# Reshaping a nanobody against a bacterial ubiquitin-like domain

The target was a bacterial protein containing a ubiquitin-like domain, and this sequence may represent just one domain of it. The site spanned its N-terminus, an exposed strand and a neighbouring helix, mixing hydrophobic patches with charged side chains.

Target sequence: MPKINVTIIDATGNKEQEAALPDDAPISRIMEVLLPKMKMPLTGPDNEPLSYKFHHKASGRQLKDSQTLSEAGVKEGDVLRLHPEITAG

Starting nanobody: QVQLQESGGGLVQAGGSLRLSCAASGSIDSGYVMGWYRQAPGKQRELVAVIFLSVTYYADSVKGRFTISRDNAKNTVYLQMDSLRPEDTAVYYCNADDILKIGEEYWGQGTQVTVSS

Structure prediction before any mutation:
């Protein structure tokens, strides 16, 4: 599978992680692997469950978990911000 | 430290089948893209098939004839090669590459596959 080189920024913007992500895998599957490897918290301050979304810096869009990076229009060298969300469930 | 060991190569007649195995020693998690590359004499190394979790990708030249699979419990990746052609003759290399550029990319030593007419 082709890979896209990206820079992943945590929610604070202080931490940058280079990655070569498969462009044909659903973002939801990539996220399942990425979050533990980056040691991202899965619960908020009050133990609320957190989920994460990619915010695509070049387009200003939040990407859908069902998309692949290719479908989302992510290109070589792009920046993806991990944006935590409190899960409504 | 991660080491990759290929096995299952050999000499086979055209139309035959082989199954390659790549056993990983050490810590490989689901964050690795694993797969197979091949290099024929005088040619550059080319991608054959890769797997990430359950998502697979095949080079056009092998699509429909080769199948990659992964057994995480055994830390092993397989390449089932069916309908082999003389053009498939090459050294086949196992590869493991971390999606985060923290870890190293790993390569096996290679296993020879020779397809005779």
């Amino acid at each position: 599978m082709p890979k896209i080189n990206v820079t992943i920024i945590d929610a604070t913007g202080n931490k940058e992680q280079e990655a070569a992500l498969p462009d044909d895998a659903p973002i939801s599957r990539i996220m399942e692997v990425l979050l533990p490897k980056m040691k991202m918290p899965l619960t908020g301050p009050d133990n609320e469950p957190l989920s994460y979304k990619f915010h695509h810096k070049a387009s200003g869009r939040q990407l859908k978990d069902s998309q692949t990076l290719s479908e989302a229009g992510v290109k070589e060298g792009d920046v993806l911000r991990l944006h935590p969300e409190i899960t409504a469930g | 430290q991660v080491q990759l060991q290929e096995s299952g190569g050999g000499l086979v007649q055209a139309g035959g089948s082989l199954r390659l195995s790549c056993a990983a020693s050490g810590s490989i998690d689901s964050g690795y893209v694993m797969g197979w590359y091949r290099q024929a004499p005088g040619k550059q190394r080319e991608l054959v098939a890769v797997i990430f979790l359950s998502v697979t990708y095949y080079a056009d030249s092998v699509k429909g004839r080769f199948t990659i699979s992964r057994d995480n419990a055994k830390n092993t990746v397989y390449l089932q090669m069916d309908s082999l052609r003389p053009e498939d003759t090459a050294v086949y290399y196992c590869n493991a590459d971390d999606i985060l550029k923290i870890g190293e990319e790993y390569w096996g030593q290679g296993t020879q596959v020779t397809v005779s007419s």

Residues are numbered sequentially along each chain, not by an antibody scheme. All structures and binding changes were computed, not measured in the lab.

In the starting model, the nanobody's CDR3 loop paired backbone to backbone with target Glu18 and Ala20, while CDR2 covered target Met1 and part of the helix. Binder Asp29 and Asp98 formed salt bridges with target Lys37. Each variant was built on, and compared with, the best design so far, called the parent.

## 1. Val50Thr, Leu53Gln, Ile99Leu, Ile102Ser

This variant ranked far lower than the start and could not be placed reliably on the target. In the parent, Val50 lay against target Met1 and Leu53 against target Arg29 and Val33. More polar side chains may have suited those contacts poorly, but the CDR3 swaps could equally have been responsible.

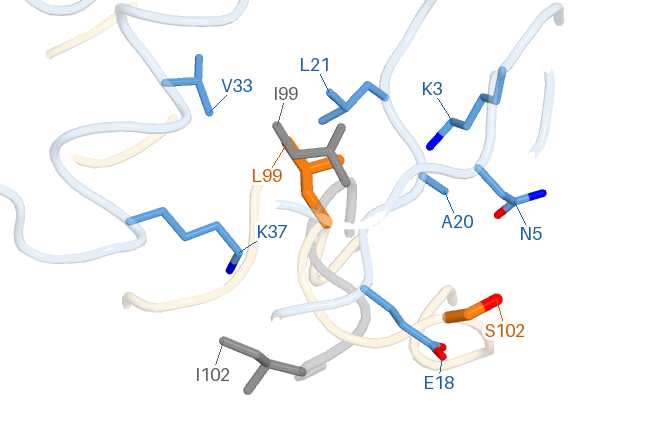
Ile99Leu and Ile102Ser with target Glu18, Ala20 and Leu21, showing old side chains in gray, new ones in orange and target residues in blue. Only one of the repeated predictions is pictured each time, with dashes for its possible hydrogen bonds; the text follows the consensus of the predictions, so the two can differ.

## 2. Ser54Arg, Val55Ile

The modelled interaction got weaker with these CDR2 swaps. Binder Arg54 brought a positive charge close to target Arg29, suggesting repulsion. Ile55 kept valine's contact with target Ala25 but lost the one with Met1.

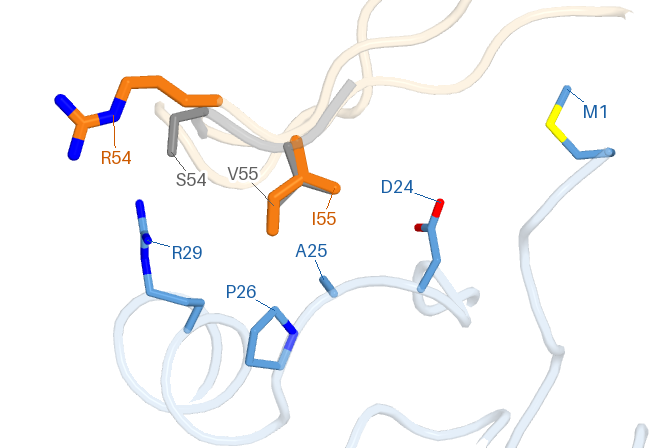
Val55Ile and Ser54Arg with target Met1, Ala25 and Arg29.

## 3. Gly31Leu, Leu53Gly, Tyr57Lys

These swaps were expected to reduce affinity. Binder Leu31 settled against target Val33 and Lys37, and Lys57 formed a salt bridge with target Asp24, but Gly53 gave up leucine's packing. Further away, binder Lys101 lost its hydrogen bonds to target Asn5 and the Glu18 backbone, which may have outweighed the gains.

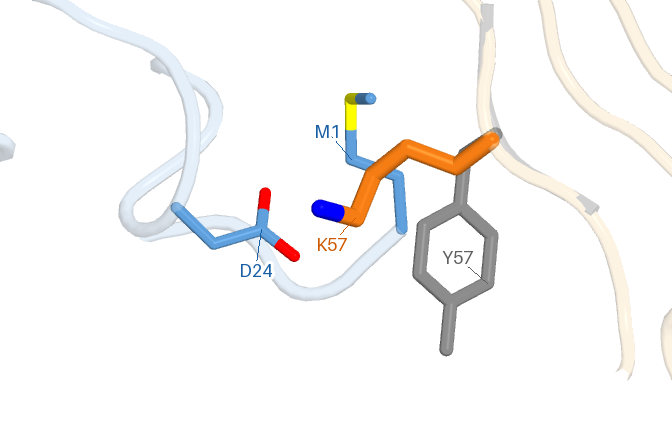
Tyr57Lys with target Met1 and Asp24, the parent overlaid on the variant's pose.

## 4. Ser30Phe, Phe52Ile, Val55Met, Ile99Leu

The combination ranked much lower, leaving the starting design as parent. No dependable binding mode emerged. Binder Phe52 had reached target Met1, Pro22, Ile30 and Val33, a spread that isoleucine might struggle to cover. Ile99Leu also altered a strand-pairing residue, as in the first variant.

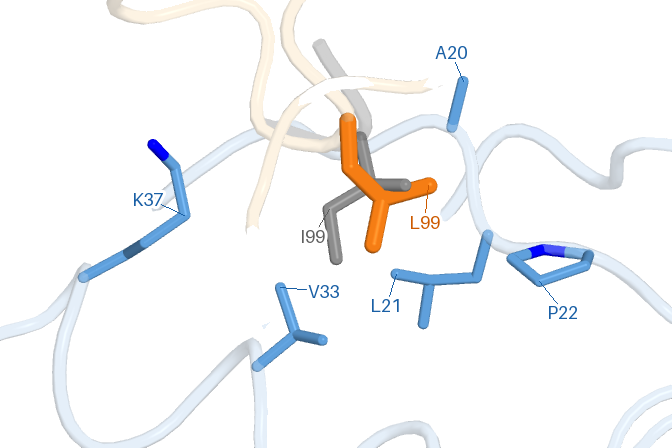
Ile99Leu with target Ala20, Leu21 and Lys37.

## 5. Val50Asp, Leu100Phe, Ile102Asn

The modelled interaction got much stronger, and this variant became the parent. Where Leu100 had touched target Gln17 and Lys37, the larger Phe100 also reached Ala19, Leu34 and Met38, apparently filling a hydrophobic patch between strand and helix.

Binder Asp50 stayed against target Met1 and added a hydrogen bond to its backbone, while Asn102 turned a glancing contact with target Gln17 into a hydrogen bond. Together the swaps prevailed even though binder Phe52 lost its helix contacts and Asp97 lost its salt bridge to target Lys3.

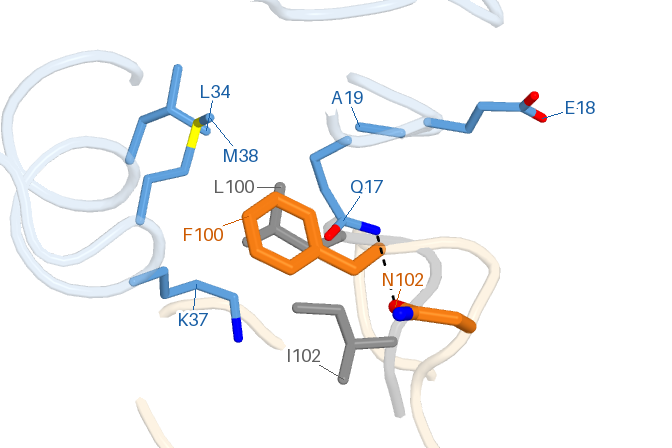
Leu100Phe and Ile102Asn with target Gln17, Ala19, Leu34, Lys37 and Met38.

## 6. Ser54Arg, Val55Ile, Tyr57Lys

This set ranked lower than the new parent. Binder Lys57 traded tyrosine's contact with target Pro2 for a salt bridge to Asp24, and Ile55 simply stayed on target Ala25. Possible costs were Arg54, again near the like charge of target Arg29, and a lost contact between binder Val33 and target Lys3.

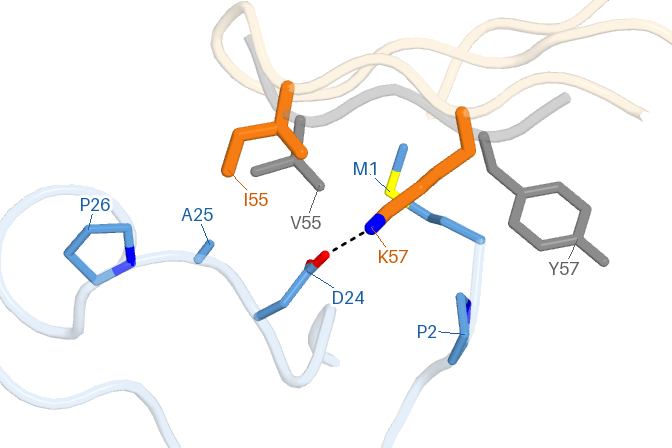
Val55Ile and Tyr57Lys with target Met1, Pro2, Asp24 and Ala25.

## 7. Gly31Asn, Phe100Tyr

The pair was expected to reduce affinity sharply, and the complex became uncertain. Tyrosine adds a hydroxyl to a ring that had rested against target Leu34 and Met38, where burying a polar group could be costly. Asn31 might also have disturbed CDR1, so the cause remained open.

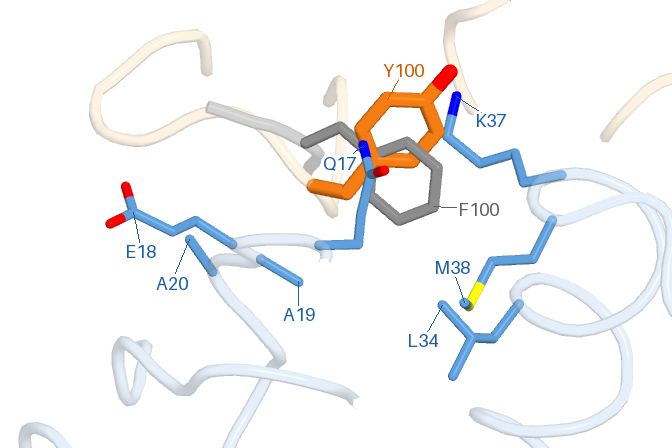
Phe100Tyr with target Gln17, Ala19, Leu34, Lys37 and Met38.

## 8. Asp50Asn, Phe52Ile, Ile99Tyr, Phe100Met

Here the modelled interaction got far weaker, with no trustworthy pose to inspect. The swaps removed aromatic rings from both CDR2 and CDR3, neutralized the residue bonded to target Met1, and put a bulky tyrosine where isoleucine had met target Leu21 and Lys37. Any of these could have mattered.

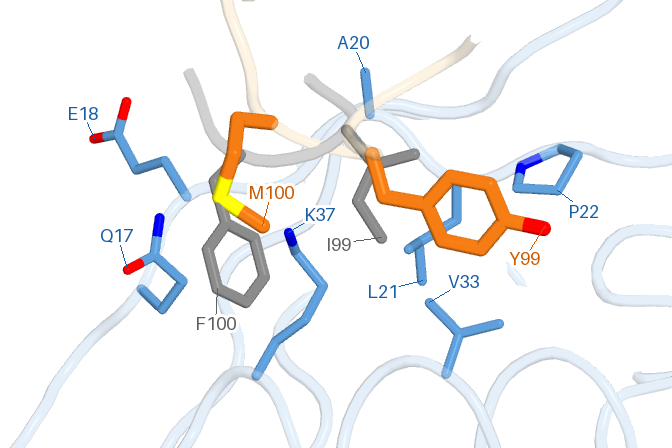
Ile99Tyr and Phe100Met with target Gln17, Ala20, Leu21 and Lys37.

## 9. Ser54Arg, Val55Ile

Repeated on the current parent, this pair ranked far lower. Binder Arg54 found no consistent partner. Ile55 left target Ala25 for Glu32 and made a backbone hydrogen bond to target Arg29, while binder Lys101 came away from target Ala19. That suggested a shifted fit, although the contacts did not explain so large a drop.

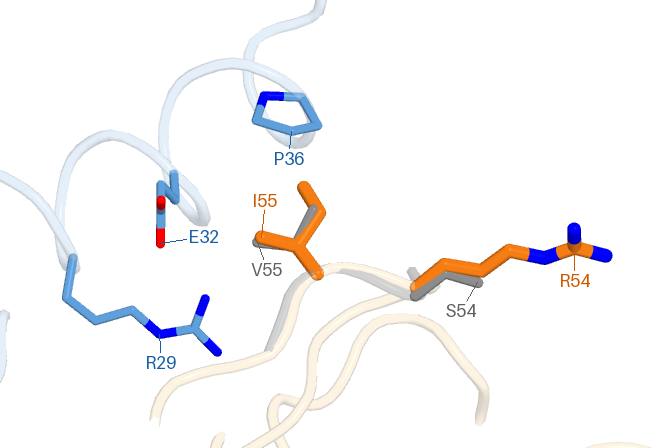
Val55Ile and Ser54Arg with target Arg29, Glu32 and Pro36, the parent overlaid on the variant's pose.

## 10. Gly31Pro, Tyr57Arg, Ile99Gly

A large reduction in affinity was expected, and the nanobody's position was unresolved. Binder Ile99 had bonded to the backbone of target Ala20 while leaning on Leu21 and Lys37. Glycine would remove that packing and could loosen the strand, though a rigid proline in CDR1 or the loss of Tyr57 may have contributed.

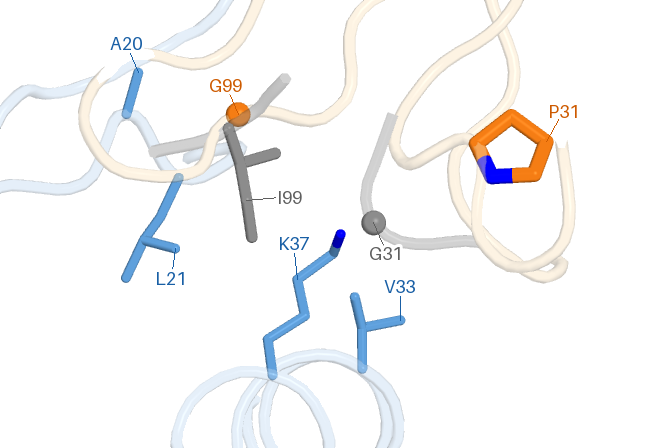
Ile99Gly and Gly31Pro with target Ala20, Leu21, Val33 and Lys37.

## 11. Leu53Gly, Ser54Arg

This variant ranked higher and became the parent. Binder Arg54 was still near target Arg29, but now also formed a salt bridge with Glu32. Gly53 only grazed target Val33, yet binder Phe52 regained contact with that residue and Val55 reached target Arg29. Removing leucine may have let CDR2 settle against the helix, though Gly53 had not been enough to lift the third variant.

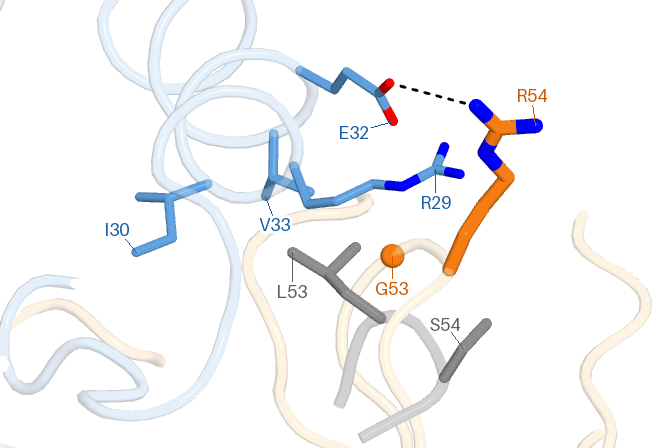
Leu53Gly and Ser54Arg with target Arg29, Ile30, Glu32 and Val33.

## 12. Phe52Leu, Arg54Ser, Val55Ile, Tyr57Lys

These swaps were expected to enhance affinity, and all were carried forward. The restored Ser54 hydrogen-bonded to both target Arg29 and Glu32, without arginine's like charge. Ile55 added target Met1 and Ile30 to its contacts, Lys57 paired with target Asp24, and Leu52 kept phenylalanine's partners.

Ile55 had previously appeared only alongside Leu53 and Arg54, in lower-ranked variants, so its value may have depended on its neighbours.

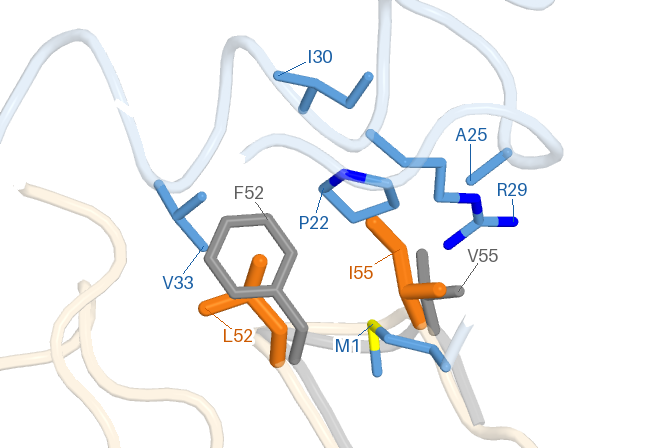
Val55Ile and Phe52Leu with target Met1, Pro22, Ala25, Arg29, Ile30 and Val33.

## 13. Asp50Met, Ser54Leu

With these swaps the modelled interaction got weaker. Met50 still touched target Met1 and Leu54 lay against target Arg29, but the hydrogen bonds from both positions were gone. Binder Leu52 and Ile55 also lost contact with target Met1. Hydrophobic bulk seemed a poor substitute for these polar interactions.

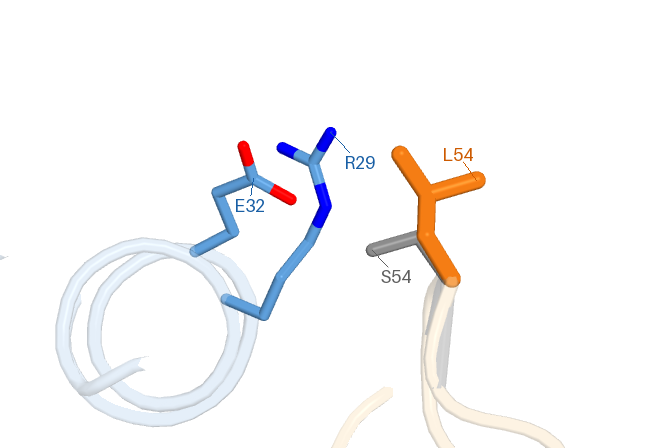
Ser54Leu with target Arg29 and Glu32.

## 14. Tyr32Val, Lys57Asn

The variant ranked far lower and gave no reliable complex. Neutral asparagine could not preserve the salt bridge from binder Lys57 to target Asp24, but earlier parents had managed without it. Binder Tyr32 had only brushed target Lys37, so the contacts offered little explanation; it may have supported the nanobody's own loops.

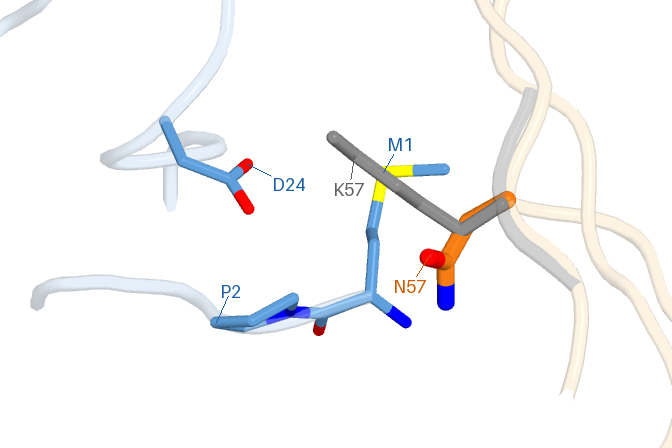
Lys57Asn with target Met1, Pro2 and Asp24, the variant overlaid on the parent's pose.

## 15. Leu52Val, Ile99Gly, Phe100His, Asn102Glu

This set was expected to reduce affinity greatly, and its placement was uncertain. Glycine stripped away the side chain beside target Lys37, while histidine offered a more polar ring to target Ala19 and Met38. Their effects could not be separated from shortening binder Leu52 or adding a charge near target Gln17.

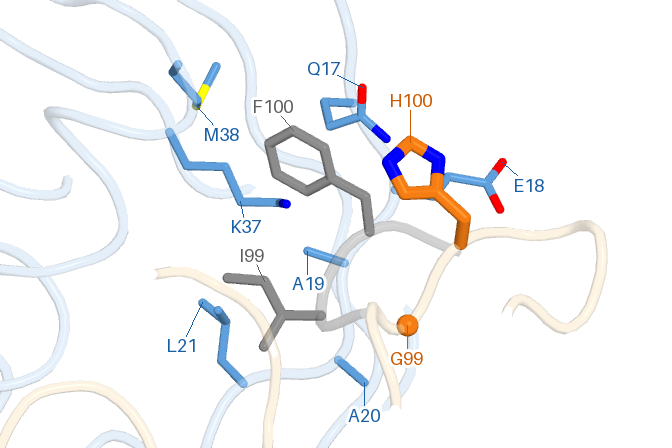
Phe100His and Ile99Gly with target Ala19, Ala20, Lys37 and Met38, the variant overlaid on the parent's pose.

## 16. Asp50Ile, Lys57Asn, Phe100Thr

The modelled interaction got much weaker, again without a convincing pose. Isoleucine could not make aspartate's hydrogen bond to target Met1, and asparagine lacked the charge to pair with target Asp24. Threonine was probably too small to span the patch that binder Phe100 had covered.

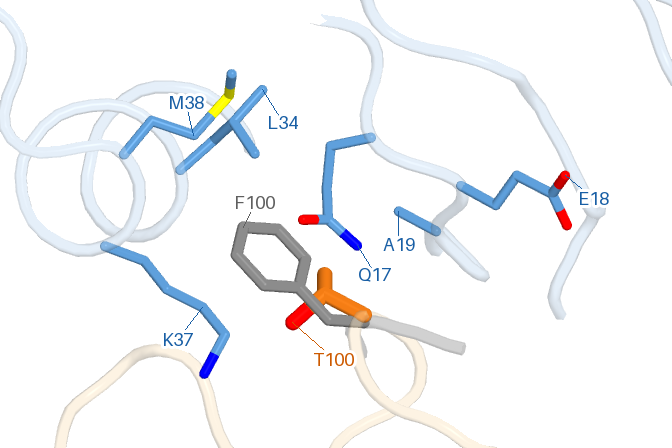
Phe100Thr with target Gln17, Ala19, Lys37 and Met38, the variant overlaid on the parent's pose.

## What this target wants from a binder

The best design was variant 12, which ranked far higher than the start and had a confidently predicted interface. It carried Val50Asp, Phe52Leu, Leu53Gly, Val55Ile, Tyr57Lys, Leu100Phe and Ile102Asn.

Final nanobody: QVQLQESGGGLVQAGGSLRLSCAASGSIDSGYVMGWYRQAPGKQRELVADILGSITKYADSVKGRFTISRDNAKNTVYLQMDSLRPEDTAVYYCNADDIFKNGEEYWGQGTQVTVSS

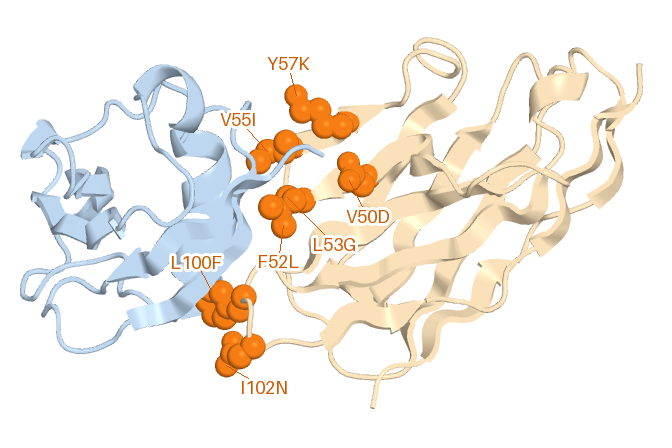
The final complex, with the target in pale blue, the binder in pale orange and side chains that differ from the start as orange spheres.

In CDR3, the predictions favored backbone pairing of Ile99 and Lys101 with target Ala20 and Glu18, a hydrophobic Phe100 between strand and helix, and a polar Asn102 bonded to target Gln17. The binder's acidic Asp29 and Asp98, never varied, complemented target Lys37.

In CDR2, they favored Asp50 bonded to the backbone of target Met1, with hydrophobic Leu52 and Ile55 spanning from there to the helix. A small Gly53 accompanied Ser54, which bridged target Arg29 and Glu32, while a positive Lys57 faced target Asp24. Because the swaps came in groups, the evidence supports these combinations rather than any single residue.

The predictions argued against Arg54 with Leu53 and Ile55 beside it, and against making positions 50 and 54 both hydrophobic. Every variant that replaced Ile99 or Phe100, or put a beta-branched residue at 52, ranked far lower. Other swaps always came along, but those are the first changes to avoid.